# Designing a minibinder for a SnoaL-like protein

The target is a SnoaL-like domain-containing protein from Gammaproteobacteria.

Target sequence: MFRNKIQTLSAISLGLALLSPVSALAHGNEKPAAPALFVGESTAAAQAVKAFHQALRAGDAKAVRAMLADDVLIVEGNGVERSADEYASHHMLADMKFMAAVQVEALEHQTKVLGKVAYSVSRSQLTGDYKGKPVDVISKETLVLVDTGAGWKIVHVHWSH

Starting binder sequence: SEEEINAEFERLLDRLIDAYEDVDEAEEELRRHHHHHHHHHHHHLHQALEELERAEQEFLDFLLRHPPTPEQLELVKYAPQGFYKKYLEALAQQ

Backbone model:
């Protein structure tokens, strides 16, 4: 059932920042706090990721292309696109078609800024039907971004499920 | 009518995207099963490539008869397998 080129992620967080530091219980702090699942959401890098996901979901081909560095490296399954133009001319419209057919629930989105580089890791539950087949998977996405001075651009994408 | 033309544009582009996806699936099947039952997977790939060629040709013929709107042209630019170059070449031969 695996389609290595169609499985894409649109993990737009609808403004829910779930930070769940659970206070320590009585008689000491023996229970660890639950891990935070939504981290770094207010950063400019995270906002760029959300804009990228929104453009994919909306079928906005021009916006998606503009958010990718020209030499972006995109990995999914056994496939690799080695430029934004290669992605745009091979999988972009198919990814948008898939994303339009599924519902997306953000499970986790963590963004970390390390100077002029950032990474974004997200997990999303995808459900629906695509081309007559049910979809019920957890999609994983890693993005690496670079601050160009005029905004964050995506230089690496890894999608899996 | 304009509505019928726009609906046909969407159908033909969708057919092209689906044909491209089927070629990719058929190629992945060959990679997964290269030491098993190769006959079935080569047949699928051959059929997928034939469909891709038909989808490309039908969309080209349509676009030559019904030039795309600016919005539609943006989608044609991103059509898979270098379709836009084929479209520009076909325009140049008119």
């Amino acid at each position: 059932m695996f389609r290595n080129k169609i499985q894409t992620l649109s993990a737009i967080s609808l403004g829910l920042a779930l930070l769940s530091p659970v206070s320590a219980l009585a008689h000491g702090n023996e229970k660890p706090a639950a891990p935070a699942l939504f981290v770094g959401e207010s950063t400019a890098a995270a906002q760029a990721v959300k804009a990228f996901h929104q453009a994919l979901r909306a079928g906005d081909a021009k916006a998606v292309r503009a958010m990718l560095a020209d030499d972006v490296l995109i990995v999914e399954g056994n496939g690799v696109e080695r430029s934004a133009d290669e992605y745009a001319s091979h999988h972009m419209l198919a990814d948008m078609k898939f994303m339009a057919a599924v519902q997306v629930e953000a499970l986790e989105h963590q963004t970390k800024v390390l100077g002029k580089v950032a990474y974004s890791v997200s997990r999303s539950q995808l459900t629906g039907d695509y081309k007559g087949k049910p979809v019920d998977v957890i999609s994983k996405e890693t993005l690496v971004l670079v601050d160009t001075g005029a905004g964050w651009k995506i230089v690496h994408v890894h999608w899996s499920h | 009518s304009e509505e019928e033309i726009n609906a046909e544009f969407e159908r033909l582009l969708d057919r092209l995207i689906d044909a491209y996806e089927d070629v990719d699936e058929a190629e992945e099947e060959l990679r997964r099963h290269h030491h098993h039952h190769h006959h079935h997977h080569h047949h699928h790939l051959h059929q997928a490539l034939e469909e891709l060629e038909r989808a490309e040709q039908e969309f080209l013929d349509f676009l030559l008869r019904h030039p795309p709107t600016p919005e539609q042209l943006e989608l044609v630019k991103y059509a898979p397998q270098g379709f836009y170059k084929k479209y520009l070449e076909a325009l140049a031969q008119q």

Nothing here was measured: every structure and every change in binding is a computer prediction.

## The binder's helices 1 and 3

Q: In binder helix 1, D14 lies against the target's K97 and forms a salt bridge with it, while R31 only grazes the target's N78. What does D14R/R31H do?

A: Computed binding goes down sharply, and the variant has no reliable placement on the target. Arginine would put a positive charge beside K97, a plausible cause, although R31H may contribute. The starting design remains the current lead.

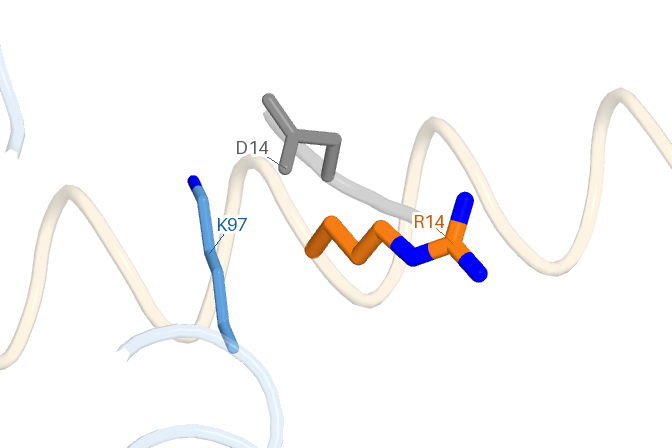
D14R beside the target's K97, with the old side chain gray, the new one orange and target residues blue, as in all the close-ups. Each close-up shows one of several predicted models, with close polar atoms joined by dashes; the text goes by what most predictions agree on, which may be fewer bonds.

Q: Binder D24 in helix 1 hardly reaches the target's H91, and L75 in helix 3 just brushes the target's L93. How does D24E/L75Y compare?

A: Computed binding goes up, and this variant becomes the current lead. E24 rests against H91 and hydrogen-bonds to it. Y75 contacts the target's F2, A61 and L93 and hydrogen-bonds to the backbone of G59. Both longer side chains seem to close gaps, but their shares of the gain cannot be separated.

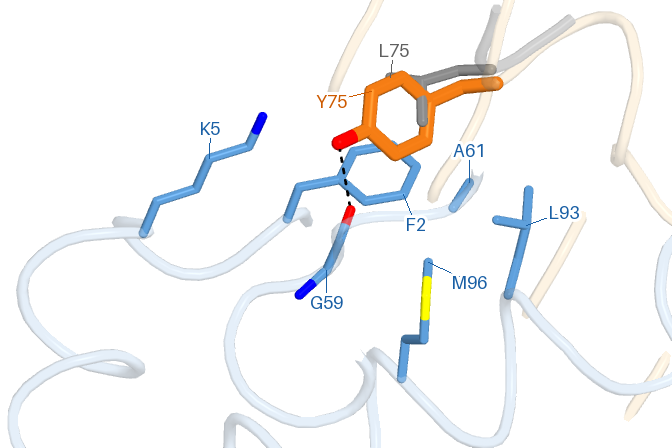
L75Y among the target's F2, K5, G59, A61, L93 and M96.

## Helix 3, the adjoining loop and helix 4

Q: In the binder loop after helix 3, A79 lightly touches the target's S89 and L93. What happens with A79L?

A: There is a large drop in computed binding, with no trustworthy bound structure. The loop may lie too close to the target to accommodate a branched leucine.

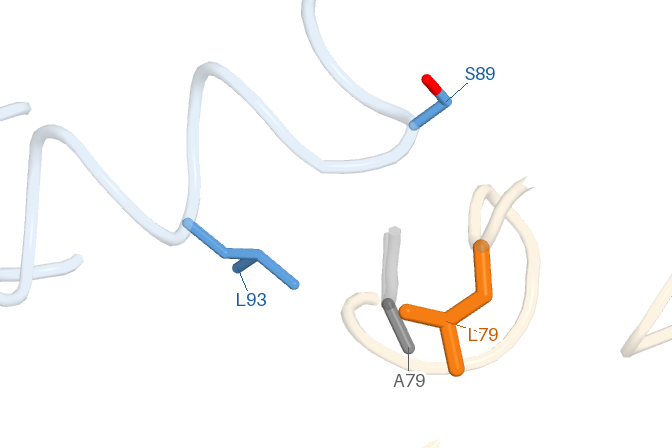
A79L near the target's S89 and L93.

Q: F83, in binder helix 4, has no consistent contact with the target. What is the effect of F83Y?

A: Computed binding goes down. Y83 makes no lasting contact either, but binder Y20 loses its hydrogen bond and packing with the target's H91, and binder E21 stops packing against the target's Y130. The added hydroxyl may act indirectly, by disturbing how the binder's helices fit together.

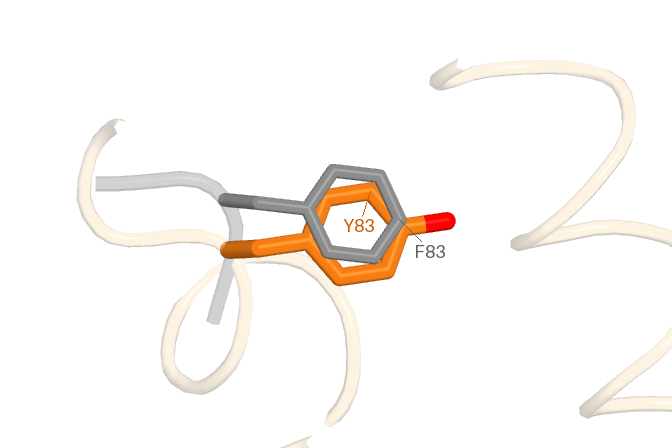
F83Y, with no target residue near enough to draw.

Q: Binder Y75 contacts the target's F2, G59, A61 and L93, and its helix 3 neighbor Y78 lies against A61, R65, A88, M92 and L93. How does Y75E/Y78M fare?

A: Computed binding falls steeply, and no dependable pose emerges. Two aromatic rings leave a largely nonpolar patch, and one is replaced by a charge. Either substitution, or both, could be responsible.

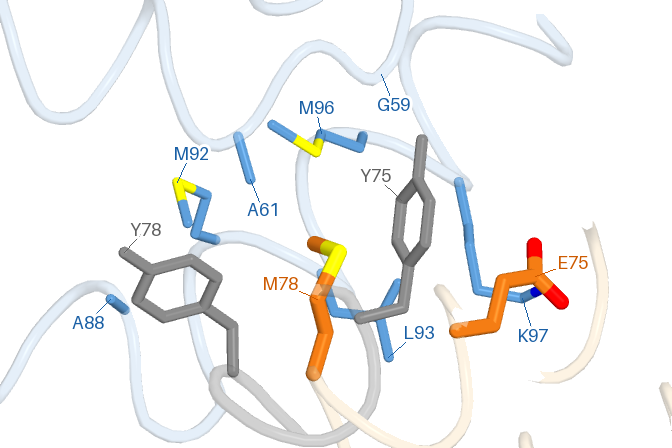
Y75E/Y78M with the target's G59, A61, A88, M92, L93, M96 and K97.

Q: What about Y75R alone, which replaces the binder tyrosine that sits against the target's F2, A61 and L93 and bonds to the G59 backbone?

A: This sends computed binding down. The binder shifts on the target, and R75 keeps only a glancing contact with L93. A flexible, charged side chain apparently cannot reproduce the ring's packing and the hydroxyl's hydrogen bond.

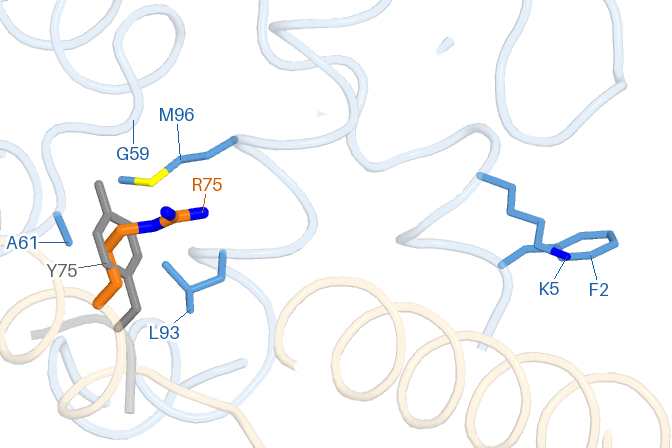
Y75R among the target's F2, K5, G59, A61, L93 and M96.

Q: P80, in the binder loop, rests on the target's H90. What follows from P80V?

A: Computed binding goes far down, leaving the binder's position uncertain. Valine is similar in size and also nonpolar, but it lacks the ring that restrains proline's backbone, so the loop may lose its shape.

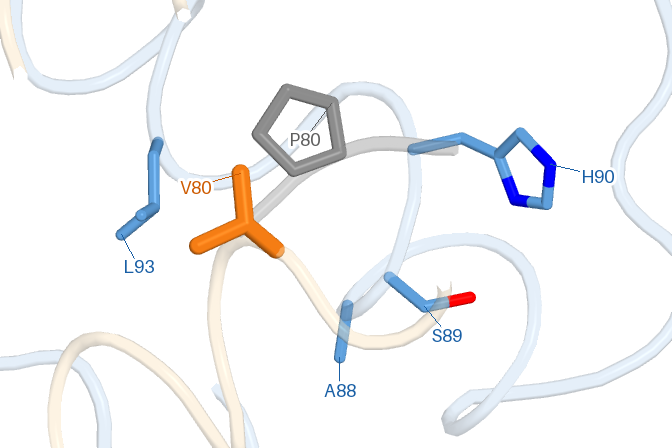
P80V laid onto the earlier design's pose, near the target's A88, S89, H90 and L93.

## Helix 1 along the target surface

Q: Binder E24 packs against the target's H91 and hydrogen-bonds to it. What does reversing its charge with E24R do?

A: Computed binding drops a long way. R24 forms a salt bridge with the target's E81, but the position's contacts with H91 disappear, as does the hydrogen bond from binder Y20 to H91. The new charge pair seems a poor exchange for glutamate's fit against the histidine.

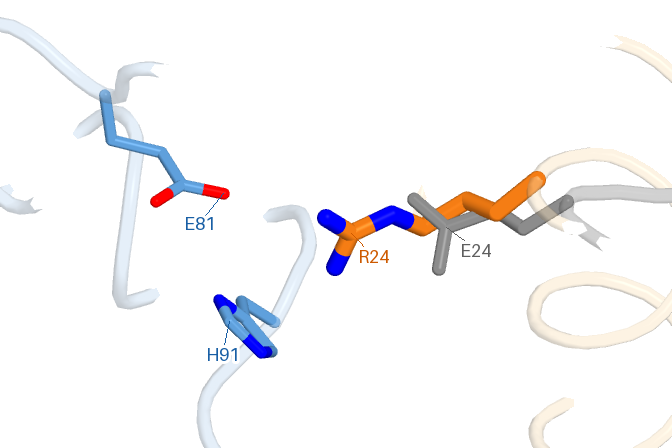
E24R with the target's E81 and H91.

Q: Binder D14 pairs with the target's K97, and I17 nestles against the target's F2, L93 and A94. How does D14E/I17E turn out?

A: The variant shows a large fall in computed binding and no credible pose. D14E keeps its charge, whereas I17E puts a carboxylate against nonpolar residues. That makes I17E the likelier cause, though this pair cannot prove it.

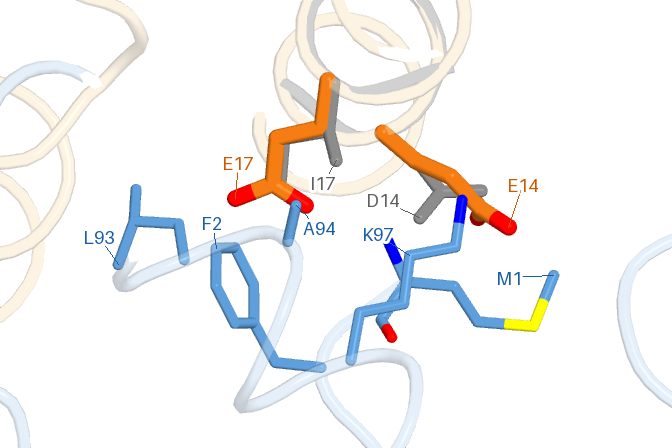
D14E/I17E laid onto the earlier design's pose, with the target's M1, F2, L93, A94 and K97.

Q: Binder E21 contacts the target's A94 and Y130, hydrogen-bonds to Y130 and forms a salt bridge with K131. What happens with E21M?

A: Up goes computed binding, and E21M joins the current lead. M21 lies against the target's H91 and A94. The bonds to Y130 and K131 are gone, along with binder Y20's hydrogen bond to H91 and binder P80's packing on the target's H90. Methionine's nonpolar fit may outweigh these losses, since exposed polar bonds must compete with water and often add little.

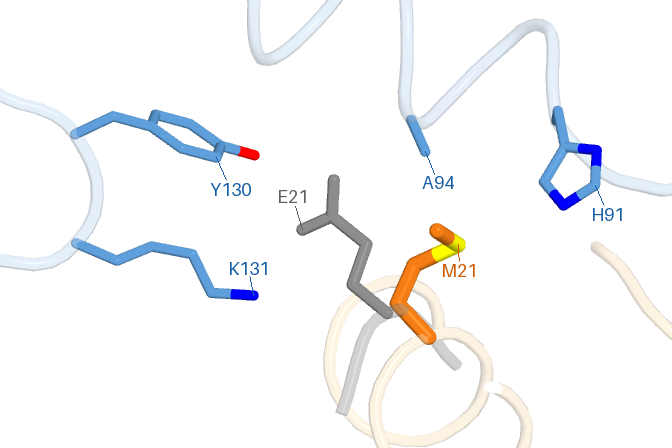
E21M among the target's H91, A94, Y130 and K131.

## Contacts and surface positions across the binder

Q: L13 in binder helix 1 touches the target's F2, while Y78 covers the target's A61, R65, A88, M92 and L93. What is the result of L13K/Y78L?

A: Computed binding goes down heavily, and the model cannot place the binder with confidence. Leucine probably covers less of the patch than tyrosine, and lysine brings a charge next to F2. Neither effect is isolated here.

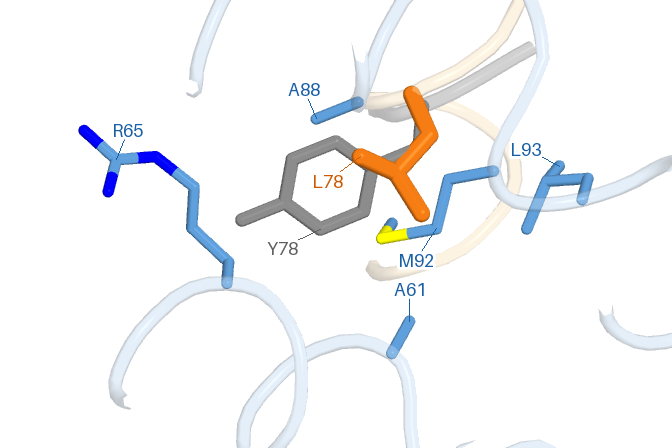
Y78L laid onto the earlier design's pose, with the target's A61, R65, A88, M92 and L93.

Q: Binder A79 makes only faint contact with the target's S89 and L93. How does A79K compare with the current lead?

A: A steep decline in computed binding follows, with no reliable complex. Nonpolar leucine and charged lysine give the same result here, which points to side-chain size as the shared problem.

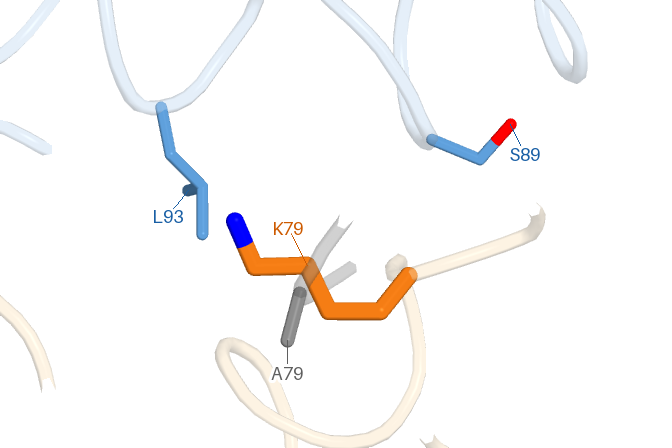
A79K laid onto the earlier design's pose, near the target's S89 and L93.

Q: E56, in binder helix 2, has no regular partner on the target. What does E56Q do?

A: Computed binding stays about level, and the substitution is not kept. Q56 finds no partner either, so the charge at this position probably matters little to the interface.

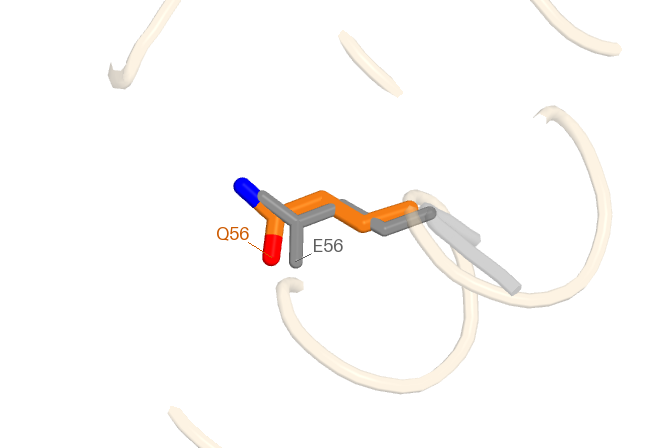
E56Q, with no target residue close enough to show.

Q: R32, in binder helix 1, makes no sustained contact with the target. What is the effect of R32E?

A: There is little change in computed binding, and the current lead stands. E32 also stays clear of the target, which likely explains why a full charge reversal is tolerated.

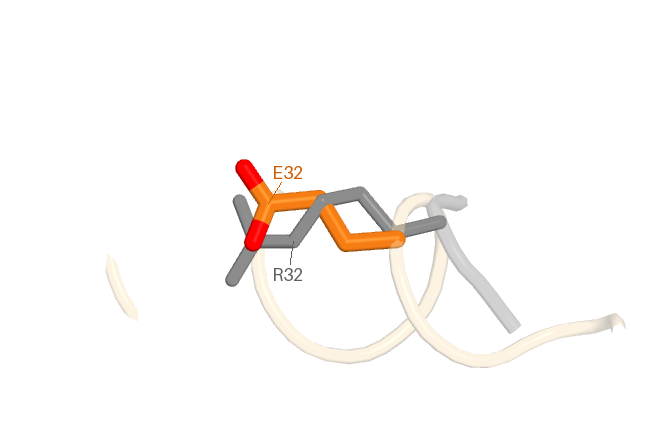
R32E, with no target residue within drawing range.

## The loop and its flanking helices

Q: In the current lead, binder P80 only skims the target's S89 and H90. How does P80L fare?

A: Computed binding goes down by a wide margin, and no convincing pose is found. As with valine, a nonpolar replacement is not enough. With so little direct contact to lose, proline's role in shaping the loop is the likelier explanation.

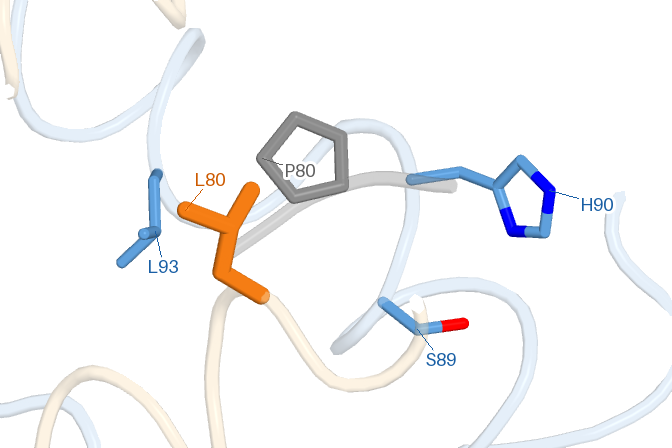
P80L laid onto the earlier design's pose, near the target's S89, H90 and L93.

Q: L73 in binder helix 3 has no stable target contact, and Q81 in the binder loop brushes the target's S89 and H90. What happens with L73Q/Q81G?

A: Computed binding rises, making this variant the current lead. Q73 remains out of contact and G81 just touches S89, but binder P80 settles against H90 again. Glycine's backbone freedom may let the loop sit better, though a contribution from L73Q cannot be excluded.

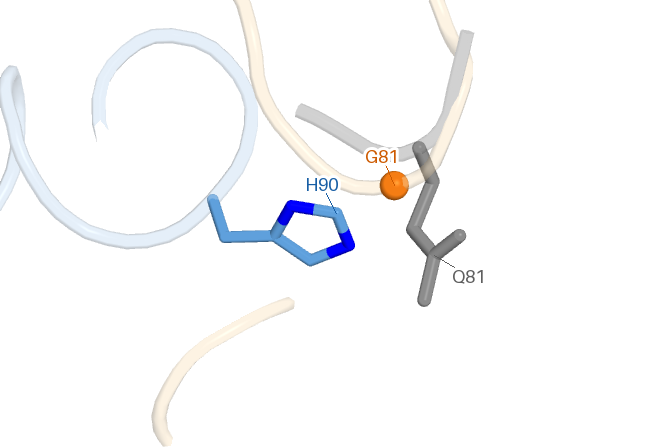
Q81G beside the target's H90.

Q: Binder I17 lies against the target's L93 and A94. What does I17D do?

A: It takes computed binding far down, and the binder has no dependable placement. This single substitution supports the suspicion about I17E: an acidic group seems ill suited to this nonpolar spot. Aspartate may also weaken the helix.

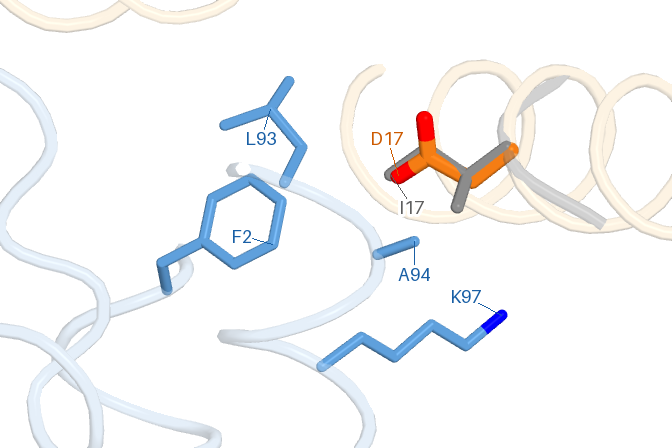
I17D laid onto the earlier design's pose, with the target's F2, L93, A94 and K97.

Q: Binder E24 both touches and hydrogen-bonds to the target's H91. How does E24I compare?

A: Computed binding goes down, so the current lead is retained. I24 has no consistent contact with the target. Like arginine, isoleucine does not engage H91, which suggests that glutamate's reach and its ability to accept a hydrogen bond both matter.

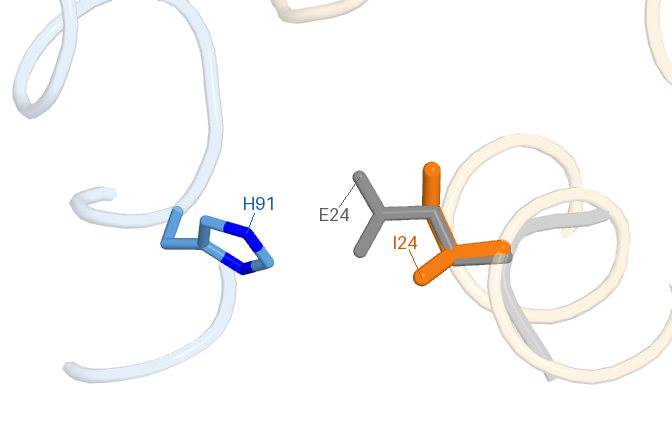
E24I near the target's H91.

## The resulting design and the target's preferences

The best design carries E21M/D24E/L73Q/L75Y/Q81G. Its computed binding is far above that of the starting design, and its interface is predicted with confidence.

Final binder sequence: SEEEINAEFERLLDRLIDAYMDVEEAEEELRRHHHHHHHHHHHHLHQALEELERAEQEFLDFLLRHPPTPEQQEYVKYAPGGFYKKYLEALAQQ

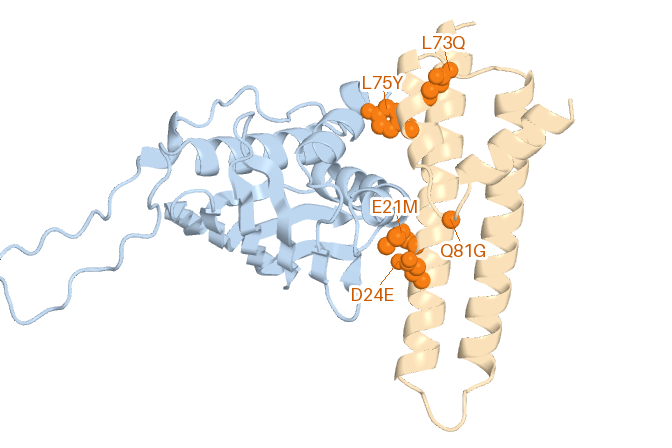
The whole final complex, with the target pale blue, the binder pale orange and the side chains that differ from the start as orange spheres.

The predictions favor nonpolar packing around the target's A61, L93 and A94. On binder helix 1, that means isoleucine at 17, against L93 and A94, and methionine in preference to glutamate at 21, against H91 and A94. On helix 3 they favor tyrosine at 75, which covers A61 and L93 while bonding to the G59 backbone. Binder Y78 spans the target's A61, R65, A88, M92 and L93 and looks worth keeping, although it is only ever replaced alongside another residue.

Around this core, the predictions favor glutamate at binder position 24 for the target's H91. The modelled interface also retains binder D14 against the target's K97, D18 in salt bridges with K97 and K131, Y20 on H90, and E28 hydrogen-bonded to N78, though none of these is tested alone. In the binder loop, the favored residues are a small alanine at 79 and proline at 80, with glycine at 81 supported only together with Q73.

The changes to avoid, by these predictions, are charge at binder positions 17 and 75, arginine or isoleucine at 24, bulk at 79, loss of the proline at 80, and tyrosine at 83, even though that position makes no lasting contact with the target. Positions 32 and 56 tolerate the charge changes tried, with no computed gain.